The starting design was an 83-residue helical minibinder, modelled against the glycerol-3-phosphate responsive antiterminator from Tissierellia.

Target sequence: MNSFFDKISTNPIIASINSLEKLDIALTSPCEIIFLMTGNIFNLKEISSKVALANKSLYIYIDLIDGFSKDTWGLEYIIKNIQLDGIITSKENLVKLSKDMGVFTIFRMFIPDSKALKQGLDFIKTNHPHGIEILPAPMTKVIQKISNEIQIPIIASGLVMDLIDVNNILDAGALAISTSNENLWYLNFTTKE

Starting binder sequence: SAAEEFLEAAEEFREVLEAGDDDEEEFARSFMRLDEAFYDLLDDIDDSDEDEEEKEEMREFLRGFLEQLKLFIQAFREWRQQQ

Modelled complex:
């Protein structure tokens, strides 16, 4: 079984890597999980190896990895050739395909309005991704509404300023927070303090 | 400056939102730019030689910006639903 839930129970802060210069910093942080939001055909394997050597889990937002087609062919190549713990995608067909390949699959969705929320909920109820990542994180009423309507792991992402925001987001029903805010990577959730 | 970069990223994000049915990749990249610029600005506040009271006032201003962004998204949604 995927270790995602064990790792977020230890530390709910996920290091989101938008720039590769931040990878080494994230790998030395308390974060147990890396969300890779950048990369390309030339460097993806090296990045994966670094994350594995640091004993952290790697989830790849395939939509923003350059040099691969954003379809069945690109997805299949990455899953078969890159050591990873799961994938993240906003593309509905890739959710279906990755689940059929037995890969932990996170559906990433921006919910700016009620139309997007309805469409997202309908897709989740039909396709059952293993979890969802929603943006922006501080829209806690949206998080609460989703948590009340369906039973699915929620990861909140983006525009998280401080620990107060973190606590409000978790209280709203998110299980984890993915952030590129390095200051939040070093919050101590691995102890009861 | 980090403040200029933040304002440019916020304007770009607003324009992407207003365009509507843009592809998910353009949205993801514009939001990522806004997110990073936001944290860069927070770091500049933290690294400034202002006292802690002034730093907290600057952070409160940024929190106010986030509230305005939420209100903009909500107002835009209501306008779109009426069209």
């Amino acid at each position: 079984m995927n270790s995602f839930f064990d790792k977020i129970s230890t530390n709910p802060i996920i290091a989101s890597i938008n720039s590769l210069e931040k990878l080494d910093i994230a790998l030395t942080s308390p974060c147990e999980i890396i969300f890779l939001m950048t990369g390309n055909i030339f460097n993806l394997k090296e990045i994966s190896s670094k994350v594995a050597l640091a004993n952290k889990s790697l989830y790849i937002y395939i939509d923003l990895i350059d040099g691969f087609s954003k379809d069945t062919w690109g997805l299949e190549y990455i899953i078969k050739n890159i050591q990873l713990d799961g994938i993240i995608t906003s593309k509905e067909n890739l959710v279906k395909l990755s689940k059929d390949m037995g890969v932990f699959t996170i559906f990433r969705m921006f919910i700016p309005d009620s139309k997007a929320l309805k469409q997202g909920l309908d897709f989740i109820k039909t396709n059952h991704p293993h979890g969802i990542e929603i943006l922006p994180a501080p829209m806690t009423k949206v998080i609460q509404k989703i948590s009340n309507e369906i039973q699915i792991p929620i990861i909140a992402s983006g525009l998280v300023m401080d620990l107060i925001d973190v606590n409000n987001i978790l209280d709203a029903g998110a299980l984890a927070i993915s952030t590129s805010n390095e200051n939040l990577w070093y919050l101590n959730f691995t102890t009861k303090e | 400056s980090a403040a200029e970069e933040f304002l440019e990223a916020a304007e770009e994000f607003r324009e992407v939102l207003e365009a509507g049915d843009d592809d998910e990749e353009e949205f993801a990249r514009s939001f990522m730019r806004l997110d990073e610029a936001f944290y860069d600005l927070l770091d500049d506040i933290d690294d400034s030689d202002e006292d802690e009271e002034e730093k907290e006032e600057m952070r409160e201003f940024l929190r106010g910006f986030l509230e305005q962004l939420k209100l903009f998204i909500q107002a835009f949604r209501e306008w779109r639903q009426q069209q």

Helix 2 of the binder supplied most of the interface. Its F31, L34 and F38 gathered around target L159, while D35 and Y39 hydrogen-bonded to the target's backbone there. Helix 1 leaned on target F110, and helix 3 ran from target M161 across to D113. All structures and outcomes here came from computation, and none was measured in an experiment.

Each design was made from the best one so far, called the working design, and compared with it.

## Design 1: E24G/Y39F

In helix 2, E24 rested against target S90. Y39 hydrogen-bonded to target T179 and the backbone of L159 and V160, and lay against S180 and N181. With both substitutions applied, predicted binding went down, and the starting design stayed.

The variant could not be placed on the target with confidence, so there were no new contacts to read. Glycine tends to loosen a helix and phenylalanine lacks tyrosine's hydroxyl, but neither change was tested alone.

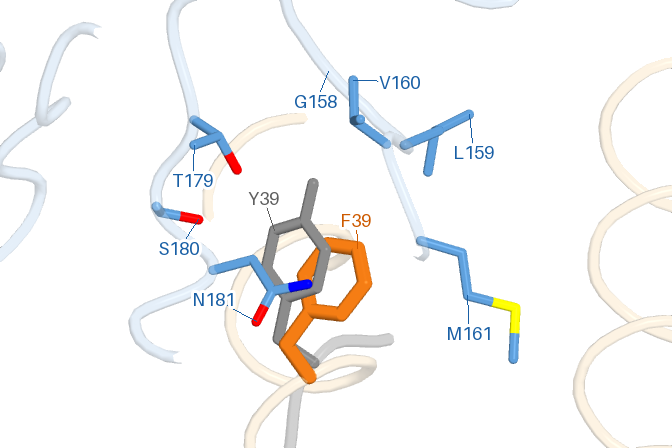
Y39F beside target L159, V160 and T179, with the old side chain in gray, the new one in orange and target residues in blue. Only one of the repeated predictions is pictured each time, with dashes for its possible hydrogen bonds; a bond that most other predictions lack is treated as absent in the text.

## Design 2: R77G

R77, late in helix 3, lay against target D113. The R77G variant was predicted to engage the target more strongly than the working design did, and it took that design's place.

Glycine only grazed D113. Binder F27 gained target L135, while F13 left target F110 and K70 lost its hydrogen bond to the backbone of target P138. Removing a long side chain may have let the binder settle differently.

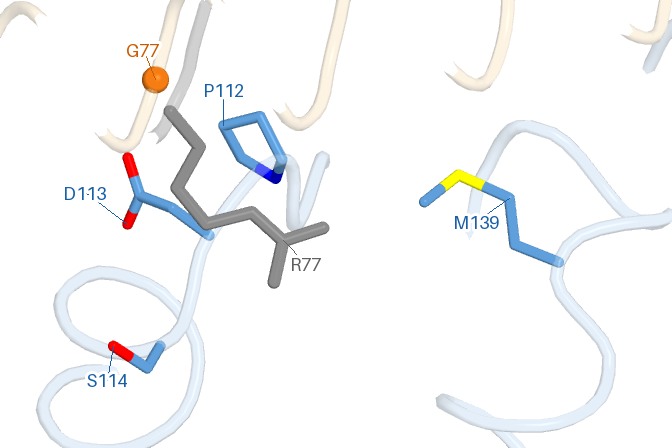
R77G near target P112, D113 and S114.

## Design 3: K70V

K70 in helix 3 now leaned on target M139. When K70V was introduced, modelled binding improved, and the substitution was carried forward.

Valine made only light contact with target P138 and M139, but binder E78 reached target D113 and the backbone of S114, and E25 met target L64. A short, uncharged side chain may suit this nonpolar spot and let the end of the helix approach.

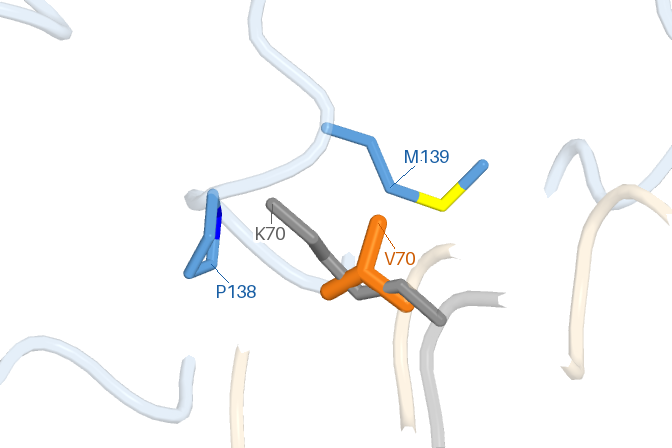
K70V facing target P138 and M139.

## Design 4: D35S

D35, midway along helix 2, sat against target G158 and hydrogen-bonded to S180 and the backbone of L159. D35S seemed to diminish predicted affinity sharply and was dropped.

Serine lost those hydrogen bonds and scarcely reached G158 and L159. It was probably too short to span the two target loops as the carboxylate had.

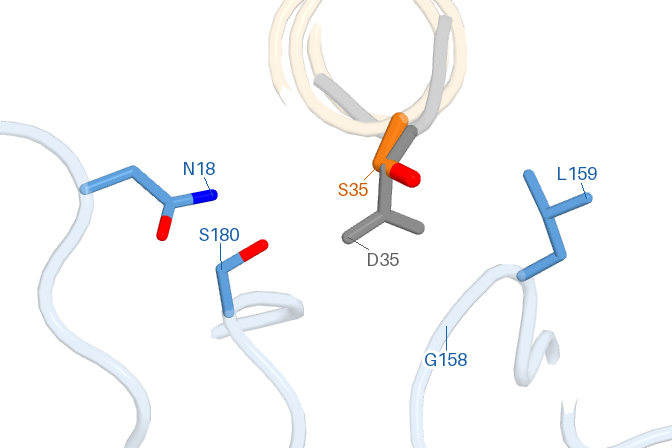
D35S among target N18, G158, L159 and S180.

## Design 5: R63Y

R63 in helix 3 lay along target M161 and formed salt bridges with D162 and D165. For the R63Y variant, computed binding was far weaker than that of the working design, which stood.

Tyrosine kept the M161 contact but had no charge to offer the aspartates, likely a major part of the cost. Other contacts shifted both ways: binder E36 gained a salt bridge with target K22, for example, while L17 lost target F110.

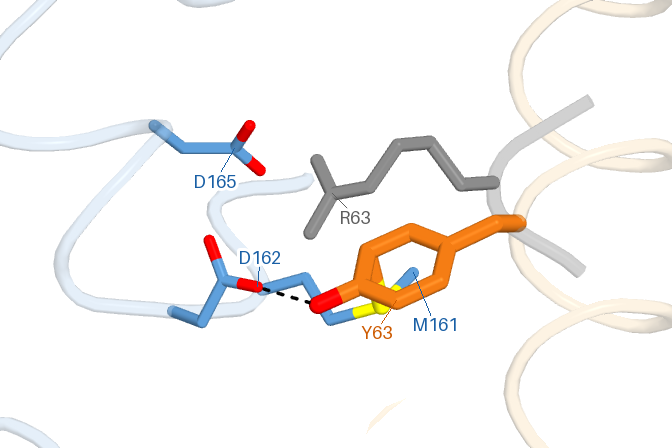
R63Y beside target M161, D162 and D165.

## Design 6: L34V/D35Q

Binder L34 touched target L159, next to D35 and its hydrogen bonds to target L159 and S180. With this pair applied, predicted binding fell steeply, and neither substitution was kept.

Glutamine preserved those hydrogen bonds, but valine made no steady contact. Binder F38 also lost target L159, and F27 and A28 lost target L135 and L64. Poorer hydrophobic packing may explain the drop, whether it came from the shorter valine or the longer, neutral glutamine.

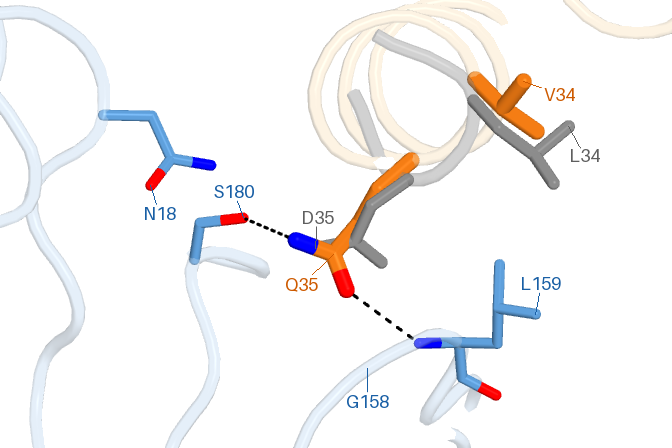
L34V/D35Q with target N18, G158, L159 and S180.

## Design 7: F38W/D46N

In helix 2, F38 nestled against target L159 and M161, while D46 just brushed target N183. The F38W/D46N variant engaged the target less strongly in the prediction and was set aside.

Both new residues touched the same partners as before, so the contacts did not explain the loss.

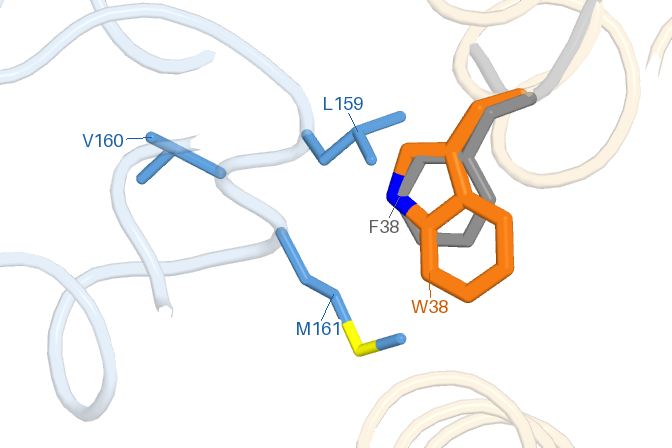
F38W against target L159, V160 and M161.

## Design 8: D35L

This substitution put leucine in place of the binder aspartate that bridged target S180 and the L159 backbone. When D35L was introduced, modelled binding was greatly weakened, and aspartate stayed.

No reliable bound arrangement emerged. Leucine is similar in shape to aspartate but its side chain cannot hydrogen-bond, so it would probably leave these polar groups without a partner.

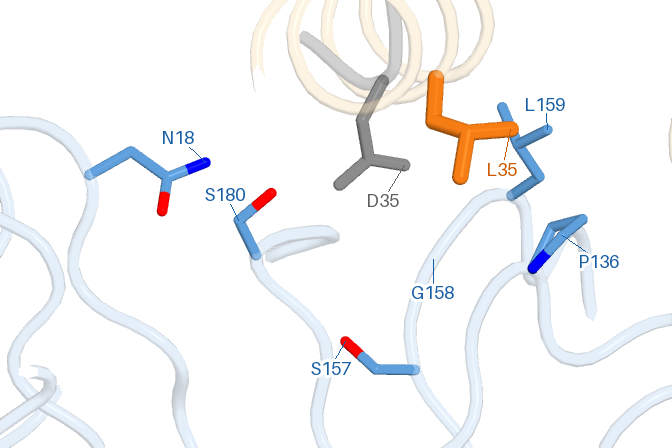
D35L laid onto the earlier design's pose, near target G158, L159 and S180.

## Design 9: R63I

Isoleucine replaced the binder arginine that touched target M161 and paired with D162 and D165. R63I appeared to lower predicted affinity and was not kept.

Like tyrosine, isoleucine held on to M161 without the salt bridges, and binder F27 again lost target L135. Together, the two results suggested that this position needed positive charge as well as packing.

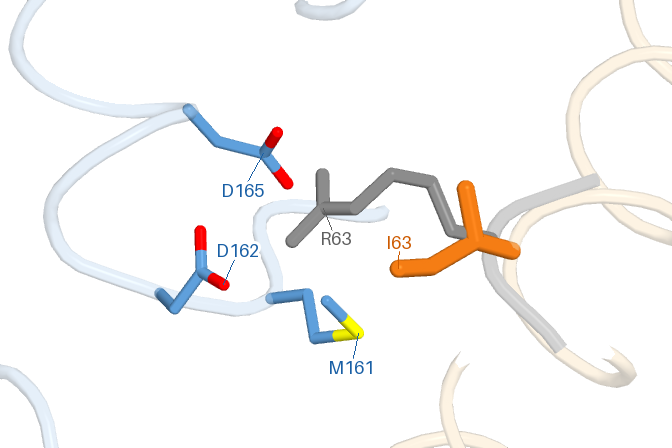
R63I beside target M161, D162 and D165.

## Design 10: R29L

R29 in helix 2 rested on target L64 and formed a salt bridge with D66. Computed binding of the R29L variant was on par with that of the working design, which kept its arginine.

Leucine retained L64 and gave up the salt bridge. That charge pair apparently mattered less than those of R63, or leucine's packing made up for it.

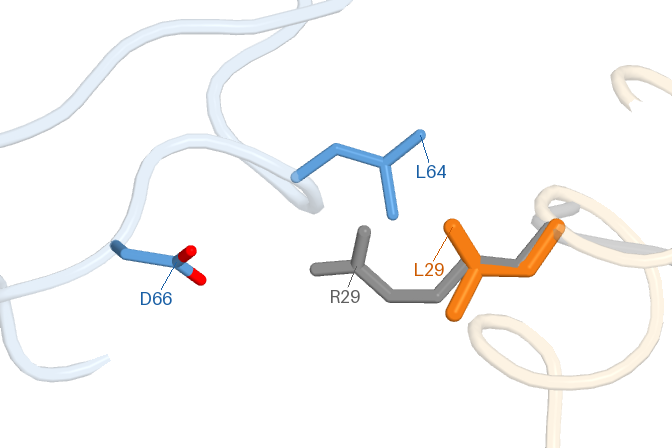
R29L next to target L64 and D66.

## Design 11: L17Y/Y39A

L17 in helix 1 touched target F110. Y39 in helix 2 lay against target S180 and N181 and hydrogen-bonded to the backbone of L159 and V160. With L17Y/Y39A applied, predicted binding went up substantially, and this became the working design.

Y17 reached both target F110 and P112, while A39 touched only S180. Binder D35 gained a hydrogen bond to target N18 as E36 lost one, E24 paired with target K91, and M32 met target L64 as E25 left it. The new ring may have covered more nonpolar surface, and alanine may have let helix 2 seat better, but their contributions could not be separated.

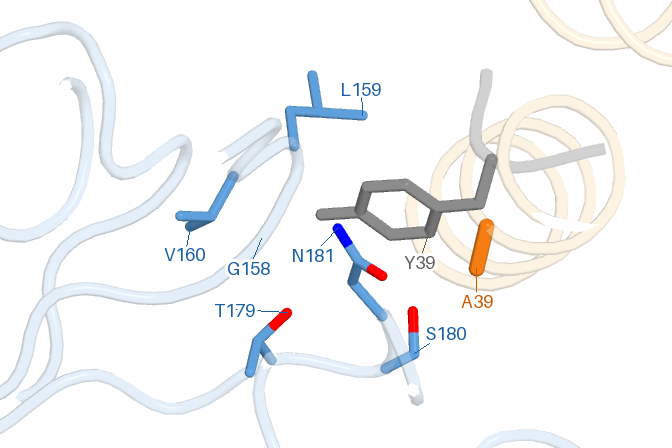
Y39A near target L159, V160, S180 and N181.

## Design 12: Q81A

Q81, near the binder's C terminus, touched target D113 and hydrogen-bonded to S114 and the backbone of K115. The Q81A variant was predicted to engage the target about as strongly as the working design did, and was not adopted.

Alanine touched D113 and K115 without the hydrogen bonds. Such bonds at an interface's edge may add little because water competes for them.

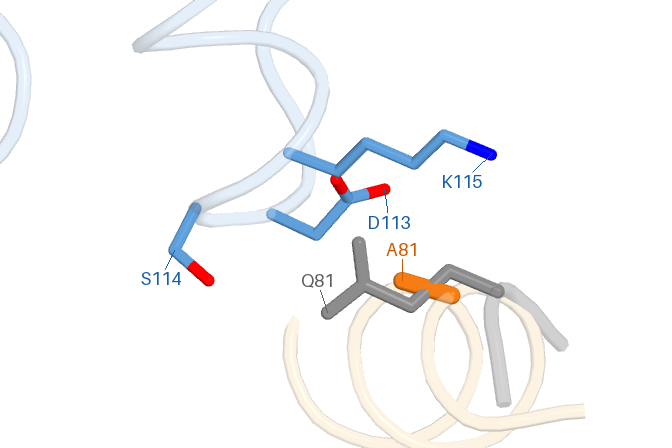
Q81A alongside target D113, S114 and K115.

## Design 13: I73F

I73 in helix 3 fitted among target F110, P112 and M139. When I73F was introduced, modelled binding was much weaker, so isoleucine remained.

Phenylalanine kept only F110. Over in helix 2, D35 lost its hydrogen bond to target N18 and the one from its own backbone to target S180. The ring was probably too bulky for the space and shifted the binder.

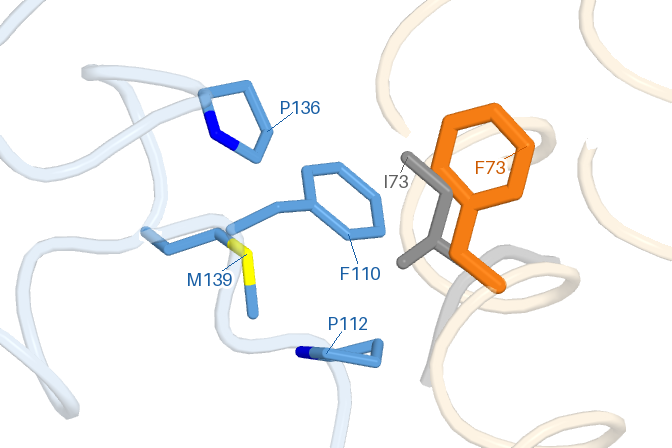
I73F among target F110, P112, P136 and M139.

## Design 14: L41Y

L41 in helix 2 had no consistent contact with the target. L41Y seemed to leave predicted affinity intact and was not carried forward.

Tyrosine found no lasting target partner either, which likely explains the indifference.

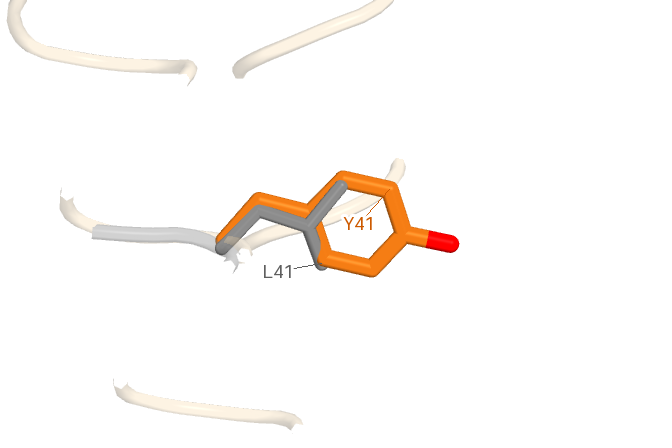
L41Y, with no target residue close enough to be drawn.

## Design 15: E36Q/D43H

Both helix 2 residues sat near like charges: E36 touched target N18 close to E21, and D43 lay near target E182. Computed binding of the E36Q/D43H variant was about level with that of the working design, which stayed as it was.

Q36 hydrogen-bonded to N18, and H43 skimmed target E182 and N183. However, binder V70 and I73 lost target M139, and the D35 backbone lost its bond to target S180. These losses may have offset any relief from repulsion.

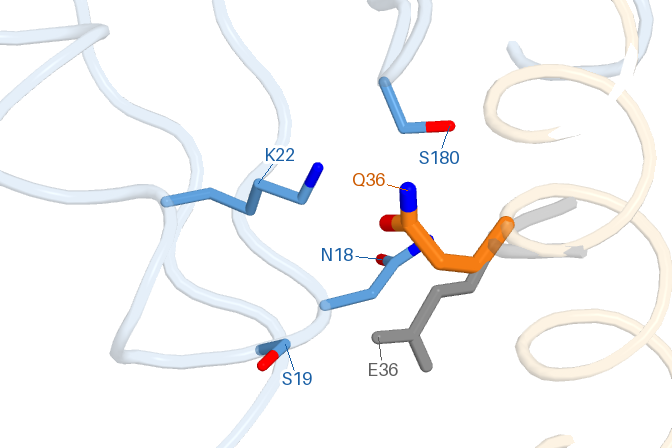
E36Q near target N18, S19, K22 and S180.

## The final design and what the target favored

Design 11 was the best overall. It carried L17Y/Y39A/K70V/R77G, had a confidently modelled interface, and was predicted to bind far better than the start.

Final binder sequence: SAAEEFLEAAEEFREVYEAGDDDEEEFARSFMRLDEAFADLLDDIDDSDEDEEEKEEMREFLRGFLEQLVLFIQAFGEWRQQQ

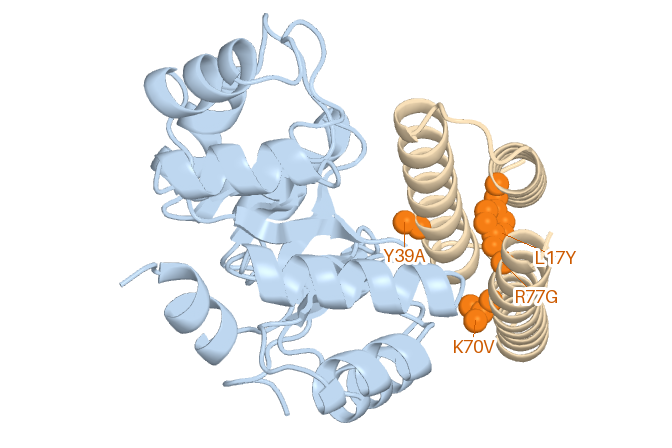
The final complex, with the target in pale blue, the binder in pale orange and side chains that differ from the start as orange spheres.

The predictions favored two charged anchors on the binder: aspartate at 35, bonding to target N18, S180 and the L159 backbone, and arginine at 63, pairing with target D162 and D165. Around them, they favored closely fitted nonpolar side chains, with F31, L34 and F38 surrounding target L159, and I73 between target F110, P112 and M139. Smaller, uncharged residues did better at 70 and 77, as did tyrosine at 17 together with alanine at 39.

The predictions argued against serine or leucine at 35, losing the charge at 63 and a bulky ring at 73. Shrinking L34 and enlarging F38 also fared poorly, though each was tried only alongside another substitution. The R29 salt bridge and the Q81 hydrogen bonds could each be given up at little predicted cost.